# Fitting a nanobody to a lamin tail domain

How can a binder grip a surface where oily side chains sit among charged ones? The site on this Lamin Tail Domain from Hymenobacter mixes prolines and a phenylalanine with lysines, an arginine and a glutamate, so a nanobody must cover the nonpolar parts while accommodating charges of both signs.

Target sequence: MGIKIKHELGLSITSVENEKDNEEKVEKIFVKASRNVNLGDYLIYDATFDDDEGLSNRGRHVYRFPKCELAEGQRAVLRIEEGVRSPIPVTFGGKPGFRFYWGRKGPVINNGGDKLTLVEIKGSSVHTA

Starting nanobody: QVQLVESGGGLVQAGGSLRLSCGASGTTYSIPLMGWYRQASGKQRELVASILSGGGTDYADSVKGRFTISRDNAKNTVYLQMNSLKPEDTAVYYCKAWVVEGYDVLPYWGQGTQVTVSS

The two are predicted to dock like this:
Amino acid sequence: MGIKIKHELGLSITSVENEKDNEEKVEKIFVKASRNVNLGDYLIYDATFDDDEGLSNRGRHVYRFPKCELAEGQRAVLRIEEGVRSPIPVTFGGKPGFRFYWGRKGPVINNGGDKLTLVEIKGSSVHTA
Amino acid sequence: QVQLVESGGGLVQAGGSLRLSCGASGTTYSIPLMGWYRQASGKQRELVASILSGGGTDYADSVKGRFTISRDNAKNTVYLQMNSLKPEDTAVYYCKAWVVEGYDVLPYWGQGTQVTVSS
Repeated sequence: MGIKIKHELGLSITSVENEKDNEEKVEKIFVKASRNVNLGDYLIYDATFDDDEGLSNRGRHVYRFPKCELAEGQRAVLRIEEGVRSPIPVTFGGKPGFRFYWGRKGPVINNGGDKLTLVEIKGSSVHTA
Repeated sequence: QVQLVESGGGLVQAGGSLRLSCGASGTTYSIPLMGWYRQASGKQRELVASILSGGGTDYADSVKGRFTISRDNAKNTVYLQMNSLKPEDTAVYYCKAWVVEGYDVLPYWGQGTQVTVSS
């Protein structure tokens, strides 16, 4: 008998949507906590631009959430548009959650299936040059 | 400096009721979400209920129908009405506030108040 233990992230991308919002397309990335997490331990990386441009390693293809604790089952949405940097309280099916803005003009996610990678940060260090 | 002060805990017979209160002070920042967690001896702290400033709520399955969360935004105070209490509700109850500071939502916790439900 073998029980395979899987180490899954405490956060997942549940959907990625384009929506008509005031006749503008606003790309949205929805996430949901599968256990208690701090969103500040997560970033989303769009790896598709790395393959084609050589310049895609610039930080505009990475979004790191600010600190924000979510309980198991709580959700958040990241809107790919300019907006306020402070998180906005919202509901998802009547339940509490938060909305974030990436702070970019125009879409990050092109039609045709850009790959989004959700990364859990286990540690980091900073060097000042 | 954000401070959370709980009150209303104590000893109660099974089937009884208690009302917990928690006032937040020391901030001019918004507090979009307030809630109650509990921790029974030897167990993980678990979310009991939470409430947005706009009124959206969530409850642990084990307390639905028995507990009601509410808040007074003008006083930055959250309440937990606990009815039909059971021995398994015995725990330290902690108030939590999610406070927007700059671009972060930072957690602040009260010191906890003991709730003991005797059979």

Residues are numbered sequentially along each chain, without an antibody numbering scheme. Nothing here was measured: all structures and outcomes are computed predictions.

## Trial 1

Q: Evaluate V100->D in CDR3: is the predicted binder better, worse or equivalent?

A: Far worse. The binder's V100 only grazes target S86 and P87, yet with aspartate the model finds no reliable pose. A charge may be costly to shield from water at this edge.

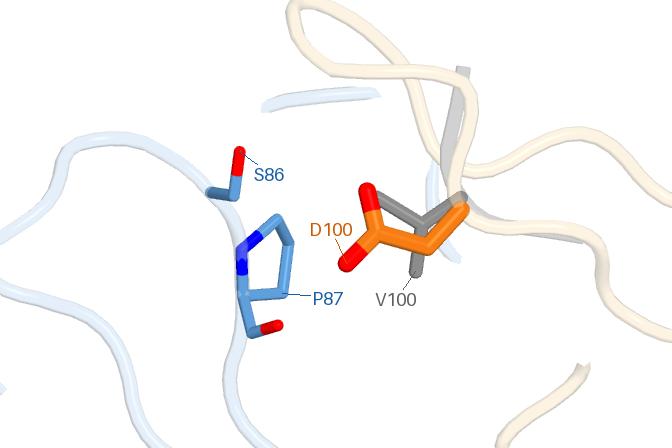
V100->D overlaid on the earlier pose near target S86 and P87, with the old side chain gray, the new one orange and target residues blue. The close-ups each come from a single predicted structure, whose polar contacts are dashed; only those that persist from model to model count as bonds in the text.

## Trial 2

Q: What verdict would you give L52->K in CDR2?

A: Unfavourable; predicted binding drops sharply. Leucine rests against target P96, whereas the lysine variant has no dependable placement. It probably spoils a nonpolar contact and brings positive charge toward target K95.

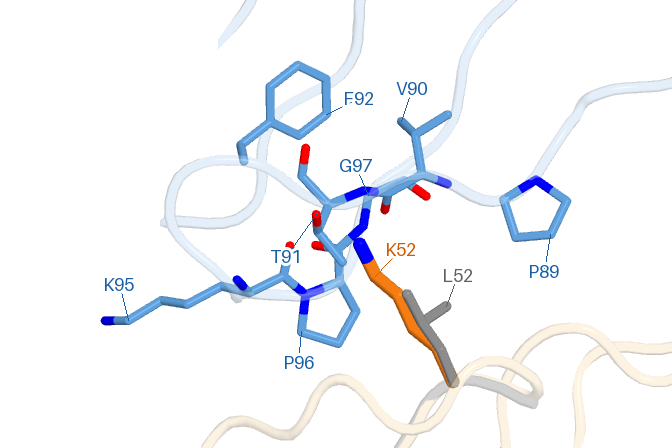
L52->K overlaid on the earlier pose near target P89, K95 and P96.

## Trial 3

Q: Would S50->D/T57->N/G102->R/D104->F be preferred over the best design so far?

A: No, it is predicted to bind far worse. In the binder's CDR2, S50 and T57 lightly touch the region around target P96. In CDR3, G102 hydrogen-bonds through its backbone to target S86, and D104 to the backbone of target K67. The variant has no convincing pose, and this trial cannot say which mutation is responsible.

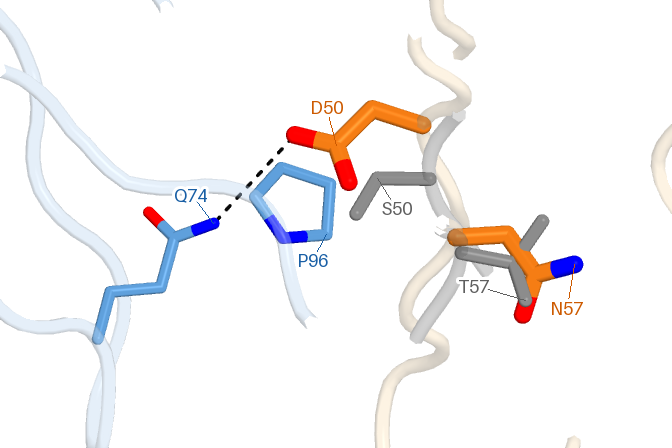
T57->N and S50->D with target Q74 and P96.

## Trial 4

Q: How would G56->A in CDR2 change engagement with the target?

A: It strengthens predicted engagement, and the mutation is kept. Both residues merely brush target T91, G94 and P96, so contacts do not explain the gain. Alanine may steady the loop by restricting its backbone.

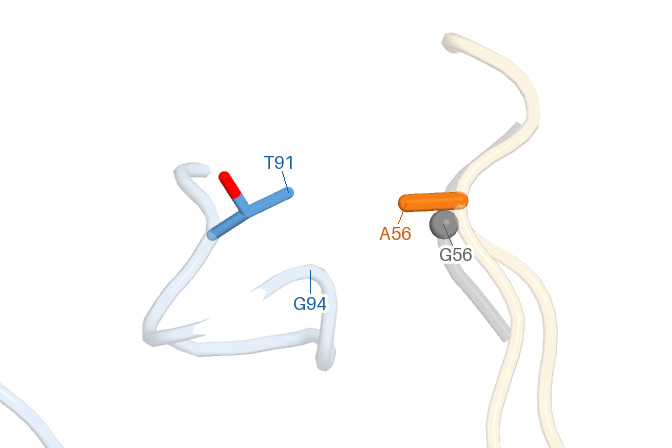
G56->A with target T91 and G94.

## Trial 5

Q: What is the expected binding outcome of P107->A in CDR3?

A: A large reduction. Alanine lies against target E69 just as proline does, so the contacts offer no explanation. Proline's rigidity may matter in this version of the loop.

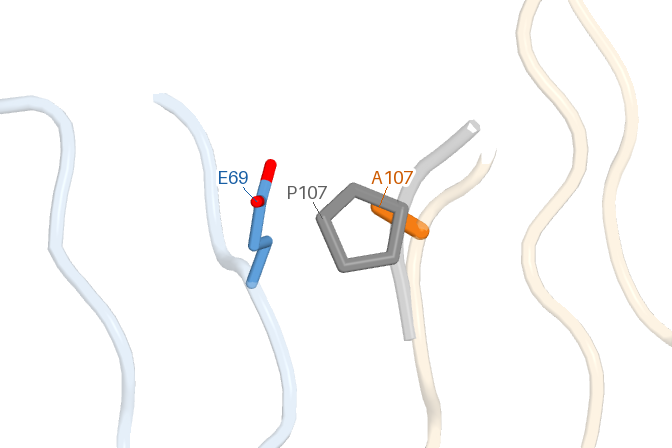
P107->A with target E69.

## Trial 6

Q: Is P32->Y/L33->G/S50->D/V105->I predicted to bind more strongly or more weakly than the best design so far?

A: Much more weakly, with no trustworthy pose. The binder's P32 and L33 in CDR1 and V105 in CDR3 all cover target F98, and V105 also pairs backbone to backbone with target K67. Reshaping this nonpolar cluster could be disruptive, but the aspartate at 50 might equally be responsible.

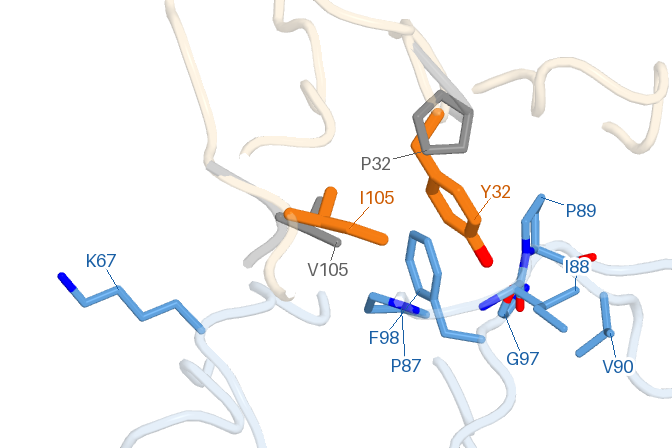
V105->I and P32->Y overlaid on the earlier pose near target K67, P87, P89 and F98.

## Trial 7

Q: Evaluate G54->S in CDR2: is the modelled binder better, worse or equivalent?

A: Far worse. G54 has no lasting contact with the target, yet the serine variant cannot be placed reliably. Any cause is probably indirect, perhaps a change in loop shape.

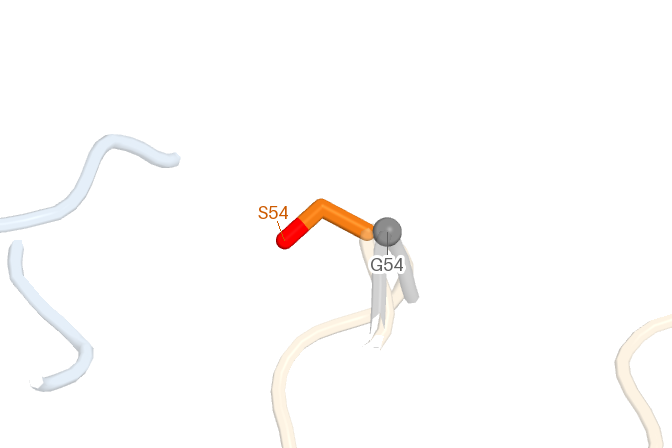
G54->S overlaid on the earlier pose, with no target residue near enough to draw.

## Trial 8

Q: What verdict would you give S30->R in CDR1?

A: Favourable; predicted binding goes up, and R30 joins A56 in the best design so far. Neither serine nor arginine touches the target consistently, leaving the gain unexplained.

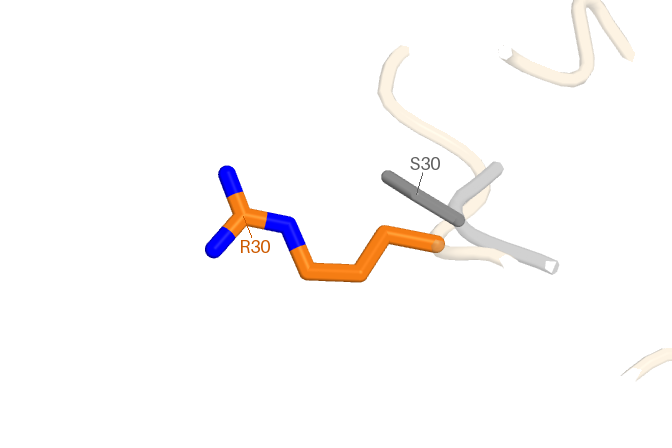
S30->R, with no target residue near enough to draw.

## Trial 9

Q: Would D58->G in CDR2 be preferred for engaging the target?

A: No, the best design so far is predicted to bind far better. D58 lies against target K95 and forms a salt bridge with it. Glycine can supply neither side-chain contact, which plausibly explains why the pose becomes uncertain.

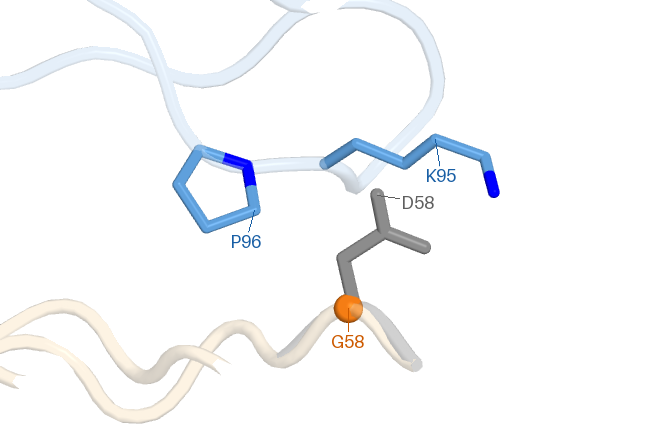
D58->G overlaid on the earlier pose near target K95 and P96.

## Trial 10

Q: How would T57->R in CDR2 change engagement with the target?

A: It greatly weakens predicted engagement. Threonine skims target G94, K95 and P96; arginine still skims G94 and P96 but no longer K95. A long, positive side chain may be unwelcome so near that lysine.

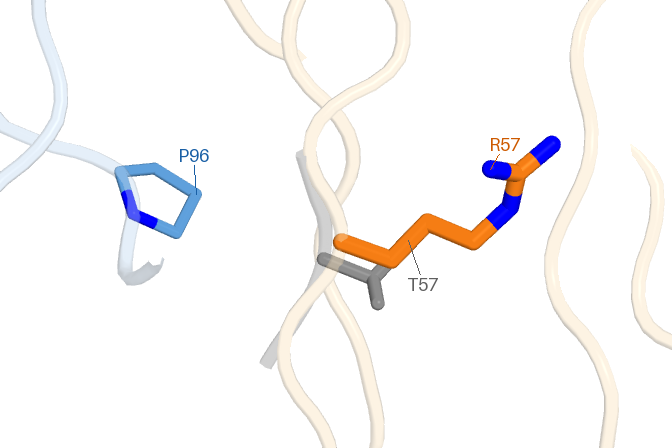
T57->R with target P96.

## Trial 11

Q: What is the expected binding outcome of L33->I/A56->V/Y103->K/L106->T?

A: A large reduction, with no settled pose. Beforehand, the binder's L33 meets target P96 and F98, A56 sits lightly near them, Y103 leans on target R85, and L106 on target K67. Isoleucine, valine and threonine all branch close to the backbone and may fit poorly, while lysine adds charge beside R85. Their effects cannot be separated.

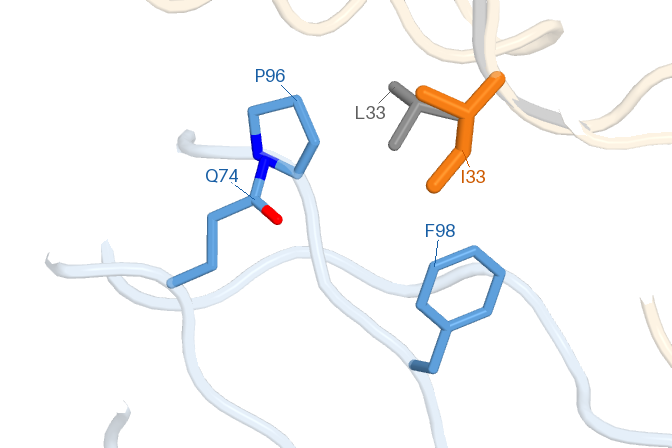
L33->I overlaid on the earlier pose near target Q74, P96 and F98.

## Trial 12

Q: Does Y29->F in CDR1 make a stronger or a weaker binder?

A: Neither; predicted binding is about the same, so tyrosine stays. Neither ring makes a persistent target contact, and the hydroxyl appears dispensable.

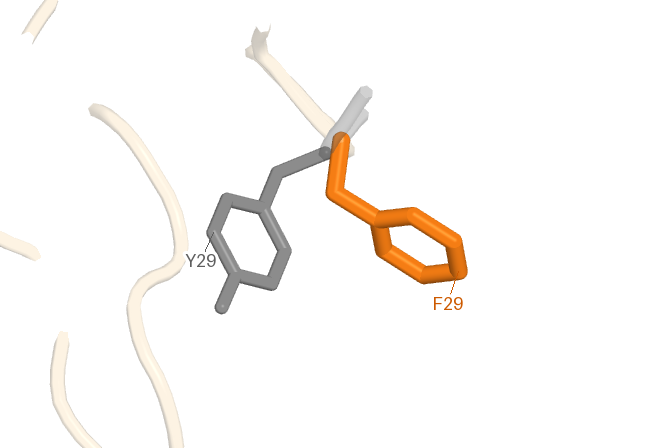
Y29->F, with no target residue near enough to draw.

## Trial 13

Q: Evaluate D58->N in CDR2: is the predicted binder better, worse or equivalent?

A: Far worse, with no reliable pose. Asparagine is close to aspartate in size but cannot form the salt bridge to target K95. Taken with the glycine result, this suggests that the negative charge itself matters.

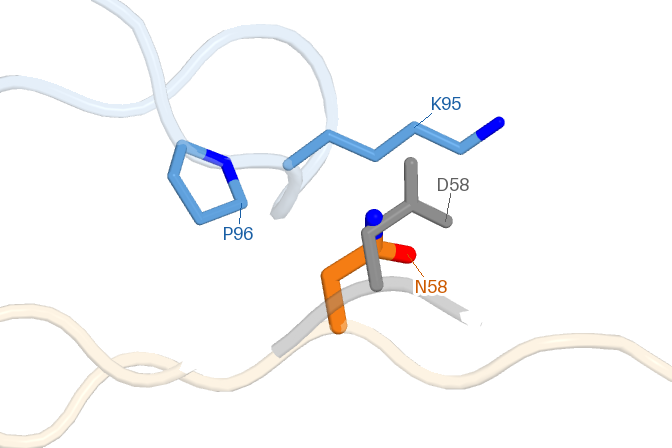
D58->N with target K95 and P96.

## Trial 14

Q: What verdict would you give S50->D alone?

A: Unfavourable; predicted binding falls steeply. The binder's small S50 just reaches target Q74 and P96, and aspartate leaves the pose unresolved, possibly because it buries an unpaired charge. This mutation could be enough to account for trials 3 and 6, so their other mutations remain unjudged.

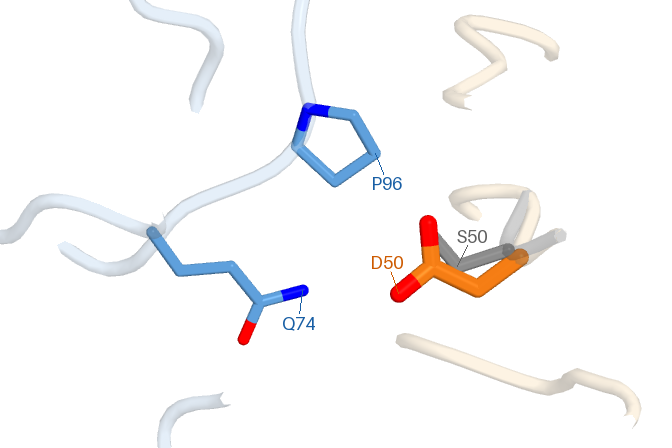
S50->D overlaid on the earlier pose near target Q74 and P96.

## Trial 15

Q: Would Y29->F/G54->S/Y103->R/P107->A be preferred over the best design so far?

A: Yes, it is predicted to bind better, and all four mutations are kept. The binder's F29 and S54 make no steady target contact, and A107 still meets target E69. R103 rests against target R85 as tyrosine did, despite their like charges; arginines can stack their flat ends.

Contacts also shift elsewhere. In the binder's framework, Y37 now meets target A71, L47 reaches target Q74, and R45 forms a backbone hydrogen bond to target N36, while in CDR1 P32 leaves target F98. The nanobody may be seated slightly differently. G54->S and P107->A were each very unfavourable alone in earlier designs, so context evidently matters, and no single mutation can take the credit.

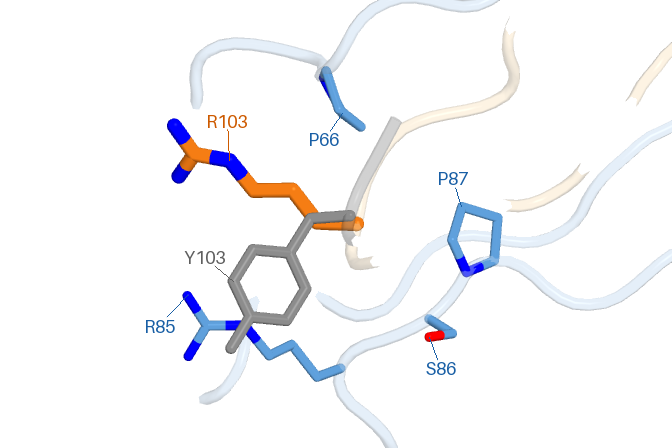
Y103->R with target P66, R85, S86 and P87.

## What this target wants

The best design overall carries Y29->F/S30->R/G54->S/G56->A/Y103->R/P107->A. It is predicted to bind far better than the start, with a confidently modelled interface.

Final nanobody: QVQLVESGGGLVQAGGSLRLSCGASGTTFRIPLMGWYRQASGKQRELVASILSSGATDYADSVKGRFTISRDNAKNTVYLQMNSLKPEDTAVYYCKAWVVEGRDVLAYWGQGTQVTVSS

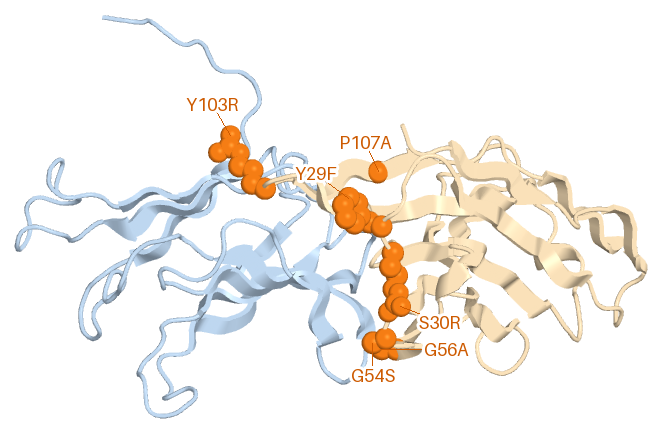
The final complex, with the target pale blue, the binder pale orange and side chains that differ from the start as orange spheres.

The predictions favor nonpolar cover for target P89, P96 and F98, supplied by the binder's P32, L33, L52, W98 and V105. They also favor negative charge at binder position 58, facing target K95. The binder's K96 keeps its salt bridge to target E69, and CDR3 hydrogen-bonds to target K67, E69 and S86 through D104, V105, W98 and G102. Of all these binder positions, only 52 and 58 are tested singly.

At the margins, the predictions favor alanine over glycine at binder position 56 and arginine over serine at 30. They argue against aspartate at 50 or 100, lysine at 52 and arginine at 57, so even a lightly touching position can be a poor place for a charge. S54 and A107 are supported only as part of the final combination.